# Designing a nanobody against putative phosphoserine phosphatase 2

The target is putative phosphoserine phosphatase 2 from the Parcubacteria group.

Target sequence: MSIYLLRHGETIYQTEKKGLIYPLKESIESIGLTLNGRKMIEAVIPKIREASIDIIYASDFKRTRETAEIISKELKIECVFTDQLRDVNLGVYQGKPKELFYADCPNFLKDFNTRPLGGESLNDVKIRMVNFINNLDNTKNSLIISHGEPLWLLFNPDENGKKENYISLGEFRKL

Starting nanobody, numbered sequentially along the chain: DVQLVESGGGLVQPGGSLRLSCAASESVNRIGIDAWYRQGPGEQRELVAVIFSSGSTVYADSVKGRFTISRDNAKNMVYLLMSNLRPEDTAVYYCNRGNVQPWGQGTQVTVSS

The two are predicted to dock like this:
């Protein structure tokens, strides 16, 4: 059994809306991949094929659903959607400028127990991601499609204020 | 096949301490994540502590500051030191070693006056 990770492709939040935190409702309903984002995912399919993936688990946000659907259709792999693989919930800061969030929560990346009002800490996310991994069927090769912070946290980054060795958009990585 | 064996549970008074041990028949943790879970009566199994290959640890809010997970790679052992135990910590405790299945039988911890 092997576990592989994929971060969703580009959305307008890397272009037109750079600097804003995703709004929660629109992440479910309307914010999907750009044309370039779809091309990013298509380009990684040969590497994913080589991994002999048996099943896809994906976050249920539209950007991750669309990422999963491109791969599932091309490789004919079953796909399961779950809210347990969602991006970090930043609570009252959903839809707000990133600059405002980091001004109010300057220690967010230096103390992974920092929890914004109504949201999750990075350690909360680490716990739910580890719990997801620990309960996978260990007879299958799994592809986990999720977001920057949840996937990055599985590699146990240092709490030093920096996002070192972060996972890139459309990056396919073995756990 | 890898077999997981939890031990070290028992009956303890509130405020007491216990040290749980997790033995594995062989070293197979390729993903480098070890964890302790617990399951109380009629409850779902919940994750309480994680240790990564780097030695970094994460704890559920309910046990933070009271429980310490550690690992001894030479002995292929994972431990959970539980301090200042409370009645709500009463549960069967299970370890997980890199998604090894099946789970062990667990070890019962009972905190009662």

All structures and binding effects described here are predicted rather than measured.

## CDR3, CDR1 and target Asn134

Step 1. What is the predicted binding consequence of the binder swap N96H?

Result: Decline, and a large one. In the starting design, CDR3's Asn96 rests against target Asn134. With histidine there, no reliable binding pose emerges, perhaps because the ring needs more room than the amide.

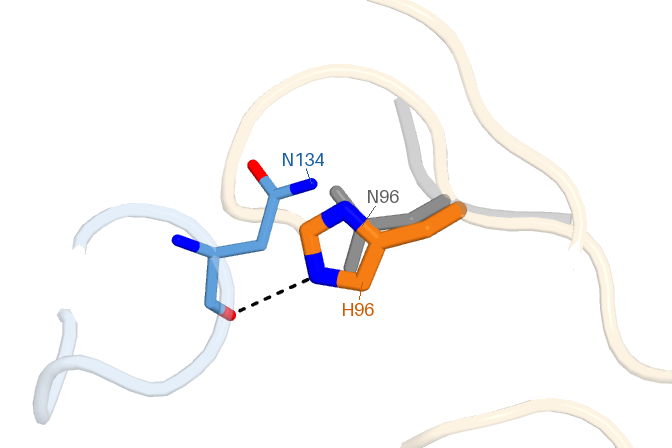
N96H beside target Asn134, with the old side chain gray, the new one orange and the target blue. Throughout, dashed lines are the polar contacts of just the one model drawn; some don't hold up in repeat predictions, and the text doesn't count them.

Step 2. Does N96E reduce the binder's predicted affinity?

Result: Yes, it reduces it sharply. Glutamate also leaves the complex uncertain. Both replacements are larger than asparagine, suggesting that the spot beside target Asn134 suits a compact side chain.

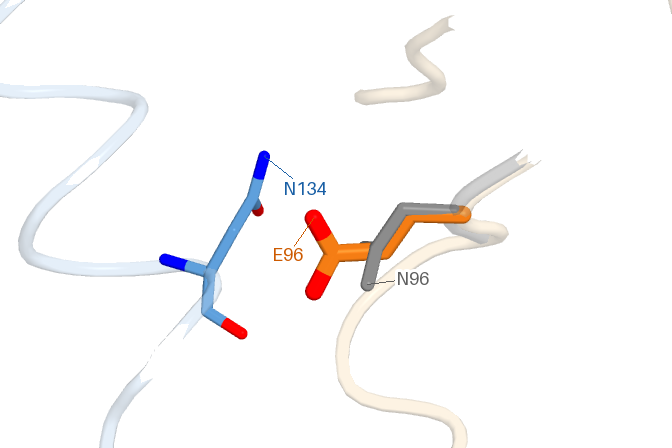
N96E overlaid on the earlier pose, beside target Asn134.

Step 3. Is A35G predicted to be affinity-enhancing, affinity-reducing or neutral?

Result: Strongly affinity-reducing. Ala35 in CDR1 only grazes target Asn134, yet the glycine variant cannot be placed reliably. So faint a contact does not explain this, though glycine may loosen the binder's own fold.

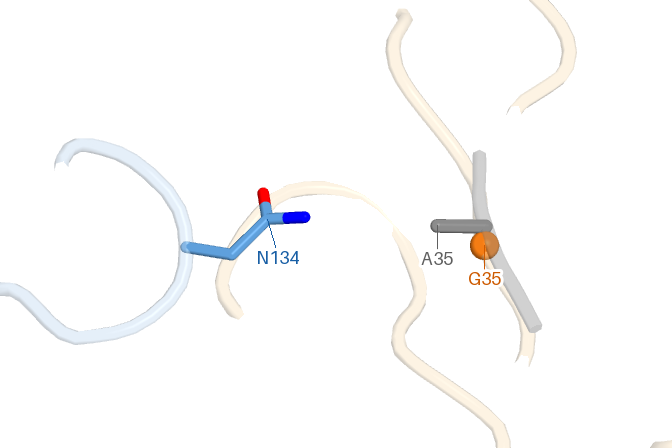
A35G near target Asn134.

## CDR2 and CDR3

Step 4. Which way does predicted binding move with S54F and N99K together?

Result: Steeply downward, with no dependable pose. Ser54 in CDR2 hydrogen-bonds to target Asn156, while Asn99 in CDR3 lies against target Asn134 and bonds to the backbone of Leu136. A bulky ring or a long, charged chain could disturb these contacts, and the two effects cannot be separated.

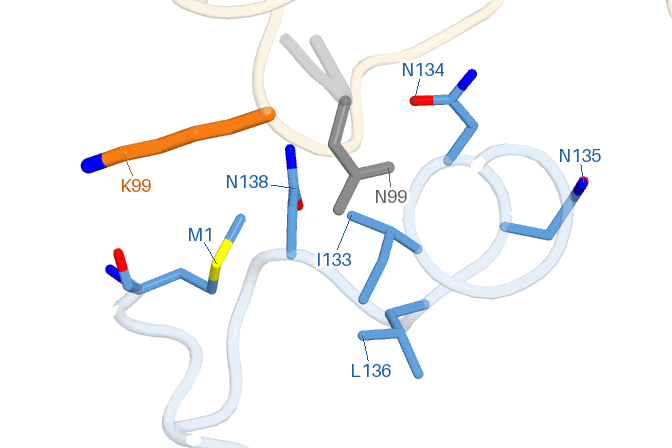
N99K overlaid on the earlier pose, near target Asn134, Leu136 and Asn138.

Step 5. Does S54Q with N96D weaken or strengthen the modelled association?

Result: It weakens it greatly, leaving the pose in doubt. Glutamine lengthens the side chain that bonds to target Asn156, and aspartate brings a negative charge to the position beside target Asn134. Either could be responsible. The starting design remains the running best.

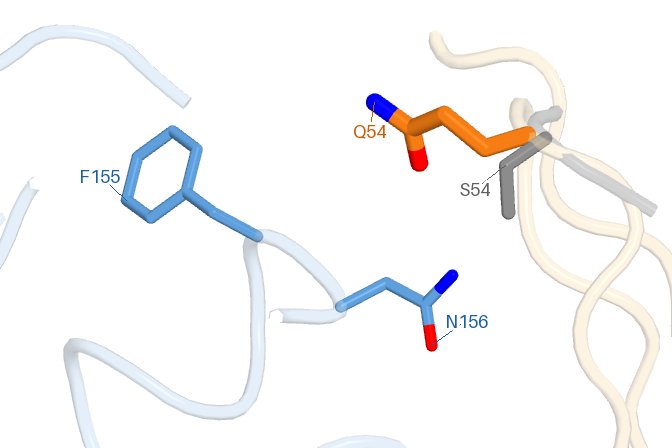
S54Q overlaid on the earlier pose, near target Phe155 and Asn156.

Step 6. What verdict describes the predicted effect of F52W on binding?

Result: Improvement. Like phenylalanine, Trp52 in CDR2 lies against target Lys126, Val130 and Asn156. Its ring NH adds a hydrogen bond to the backbone of target Leu154, which plausibly outweighs binder Val58 losing contact with target Lys126. F52W joins the running best.

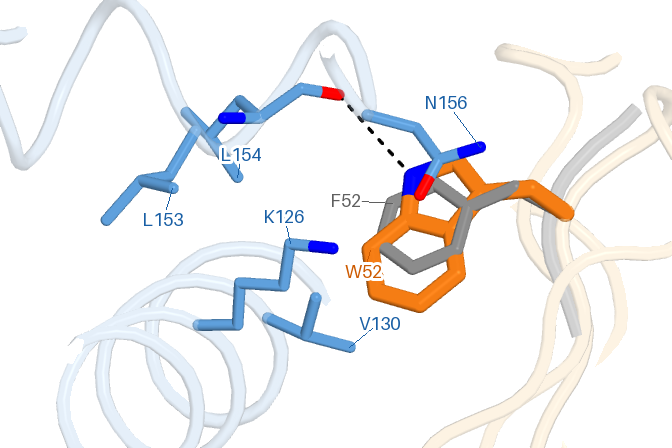
F52W among target Lys126, Val130, Leu154 and Asn156.

## CDR1 and target Leu175 and Val130

Step 7. Do I31V and V100A together lower the expected affinity?

Result: Yes, by a wide margin. Position 31 in CDR1 still meets target Leu175, and position 100 in CDR3 still brushes target Asn138. Both swaps trim nonpolar bulk, but the contacts do not explain the drop or single out either swap.

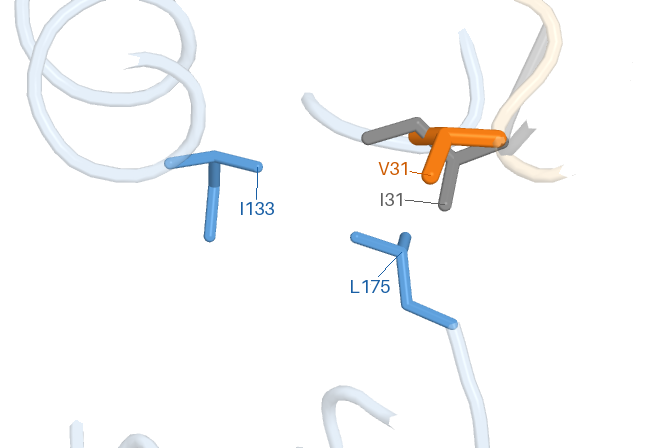
I31V near target Ile133 and Leu175.

Step 8. Does the prediction class I33K as affinity-enhancing, affinity-reducing or neutral?

Result: Affinity-reducing, severely so. Binder Ile33 makes a hydrophobic contact with target Val130, whereas the lysine variant finds no convincing pose. Burying a charge against valine is probably too costly.

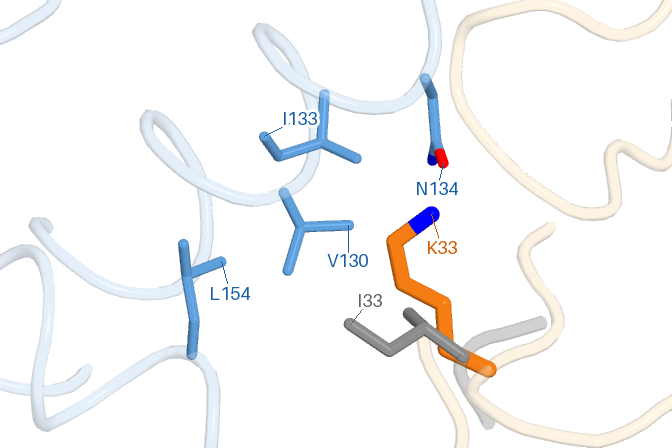
I33K overlaid on the earlier pose, near target Val130, Ile133, Asn134 and Leu154.

## CDR2 and target Asn156 and Val130

Step 9. In which direction, if any, does S56R shift computed binding?

Result: Downward. Binder Ser56 hydrogen-bonds to target Asn156. Arginine bonds to that residue's backbone, presses against it and forms a salt bridge with target Asp158. These added contacts do not explain the decline, but immobilizing and dehydrating a long, charged chain may cost more than they return.

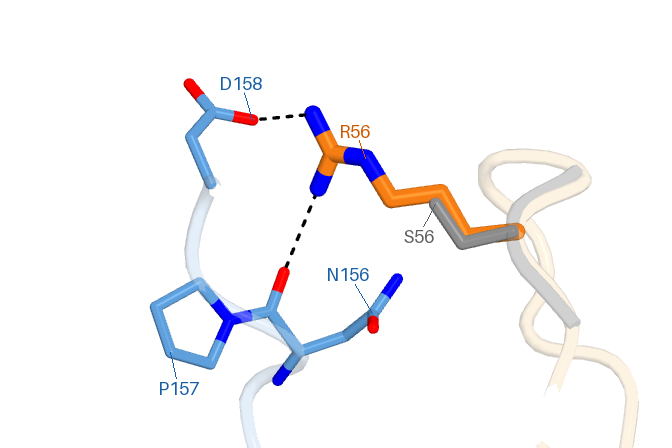
S56R beside target Asn156, Pro157 and Asp158.

Step 10. Is V50I expected to weaken or strengthen the association?

Result: It strengthens it in the model. Binder Ile50 keeps valine's contact with target Val130 and also reaches Ile127, so its extra carbon probably fills hydrophobic space along that helix. A close approach of like charges, binder Lys64 and target Arg115, also disappears. V50I is carried forward with F52W.

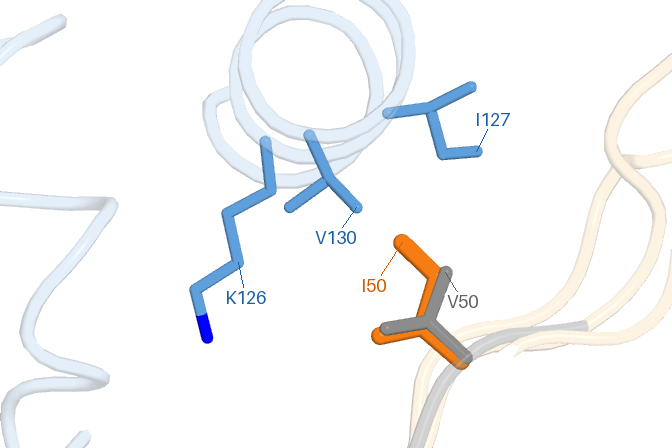
V50I beside target Lys126, Ile127 and Val130.

## CDR3 and the target loop around Leu136

Step 11. What does Q101Y mean for predicted binding?

Result: Decline, and a steep one. Binder Tyr101 still lies against target Asn138 but lacks glutamine's hydrogen bond to the Leu136 backbone. Binder Asn99 also loses its packing against target Asn134. The ring apparently cannot stand in for a well-placed amide.

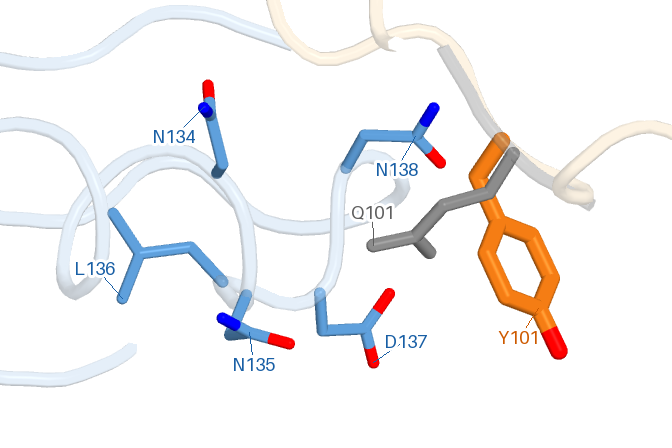
Q101Y near target Asn134, Leu136 and Asn138.

Step 12. Does N99V with Q101T reduce the computed affinity?

Result: Yes, drastically, and no trustworthy pose remains. In the running best, binder Asn99 hydrogen-bonds to the target backbone at Ile133, Asn134 and Leu136, and binder Gln101 does so at Leu136. Valine's side chain cannot form such bonds and threonine's may be too short, though each swap's share is unknown.

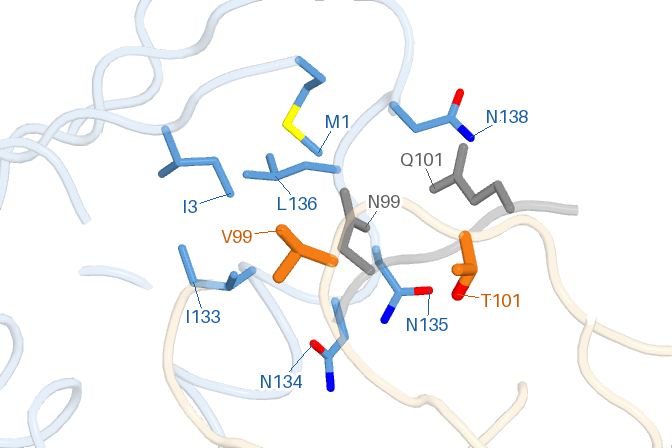
N99V and Q101T near target Met1, Ile133, Asn134, Leu136 and Asn138.

## Across CDR1 and CDR2

Step 13. Is I50D modelled as affinity-enhancing, affinity-reducing or neutral?

Result: Heavily affinity-reducing. Binder Ile50 nestles against target Ile127 and Val130, and with aspartate the binder's placement becomes uncertain. Valine, isoleucine and aspartate together suggest a site that rewards nonpolar bulk and penalizes buried charge.

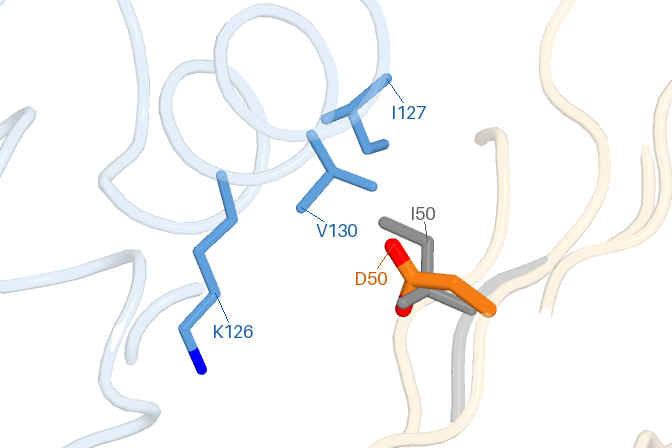
I50D overlaid on the earlier pose, beside target Lys126, Ile127 and Val130.

Step 14. Which way does predicted binding go with I31F and S56G?

Result: Upward. Binder Phe31 keeps the contact with target Leu175 and extends to Met1 and Ile3. Binder Gly56 gives up serine's hydrogen bond to target Asn156, and binder Asn99 loses its bond to the backbone of target Asn134. Broader hydrophobic contact may outweigh these losses, but neither swap is tested alone. Both enter the running best.

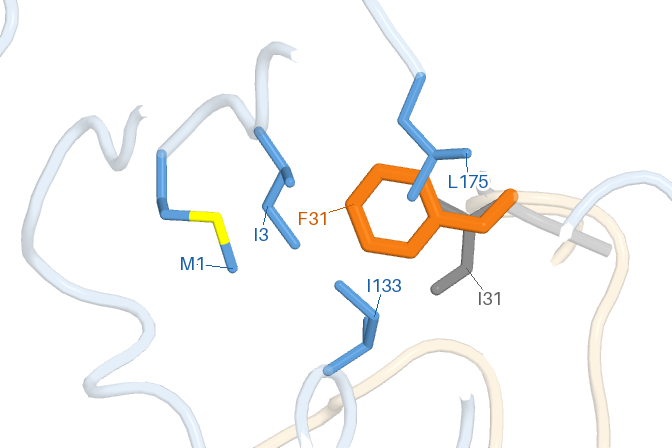
I31F among target Met1, Ile3, Ile133 and Leu175.

Step 15. Does F31Y weaken or strengthen the predicted association?

Result: Neither, to any clear degree. Binder Tyr31 stays against target Ile3 and Leu175 but loses Met1, suggesting that an aromatic ring serves here with or without a hydroxyl. The running best keeps phenylalanine.

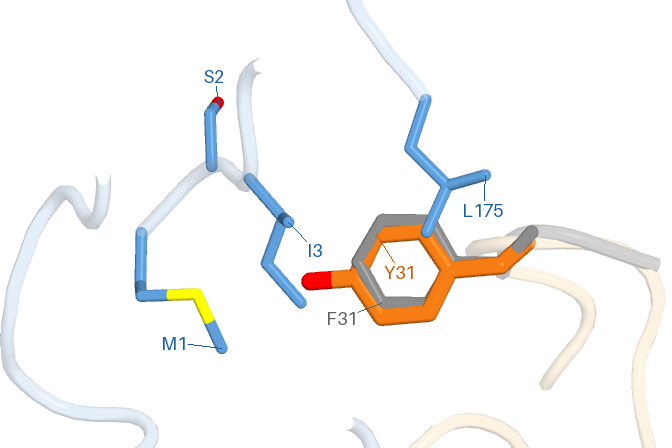
F31Y near target Met1, Ile3 and Leu175.

Step 16. What, is the expected binding consequence of Y59A?

Result: None, or nearly so. Position 59 in CDR2 only skims target Ile127 with either side chain, so the ring seems to contribute little. Binder Asp61 comes close to the like-charged target Asp124 without an evident net penalty. The swap is not kept.

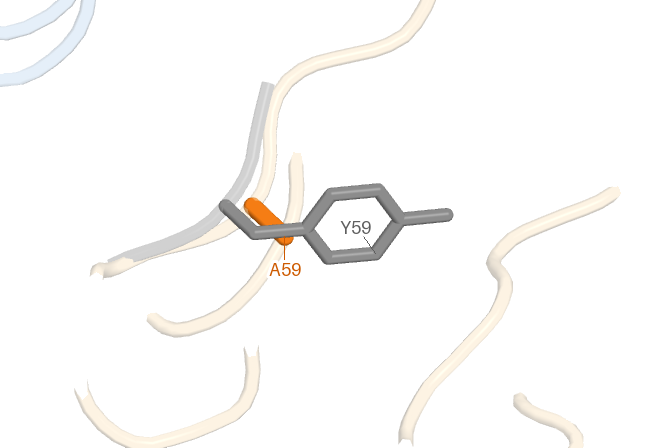
Y59A, with no target residue near enough to be drawn.

## The whole interface

The best design overall carries I31F, V50I, F52W and S56G. It has a confidently modelled interface and is predicted to bind far better than the starting nanobody.

Final sequence: DVQLVESGGGLVQPGGSLRLSCAASESVNRFGIDAWYRQGPGEQRELVAIIWSSGGTVYADSVKGRFTISRDNAKNMVYLLMSNLRPEDTAVYYCNRGNVQPWGQGTQVTVSS

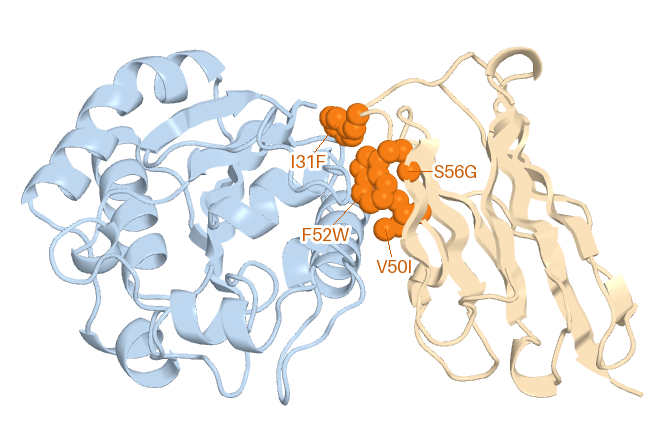
The final complex, with the target pale blue, the binder pale orange and the side chains changed from the start as orange spheres.

What does this target want from a binder?

The predictions favor nonpolar side chains over the target helix bearing Ile127 and Val130, supplied by binder Ile33, Leu47, Ile50 and Val58. At binder position 52 they favor tryptophan, which combines packing with a hydrogen bond to the target's Leu154 backbone. At position 31, phenylalanine and tyrosine serve about equally against target Ile3 and Leu175.

Around target Asn134, Leu136 and Asn138, they favor the neutral amides of binder Asn96, Asn99 and Gln101, the latter two bonding to the target backbone. Binder Ser54 retains its bond to target Asn156. The framework adds polar contacts that no swap tests: Tyr37 to target Asn131 and Asn134, Asp61 to target Arg115, and Lys64 to target Asn113.

The predictions argue against charge at binder positions 33 and 50, larger side chains at 96, glycine at 35 and loss of the CDR3 amides. They also disfavor arginine at 56, where even a new salt bridge comes with weaker computed binding.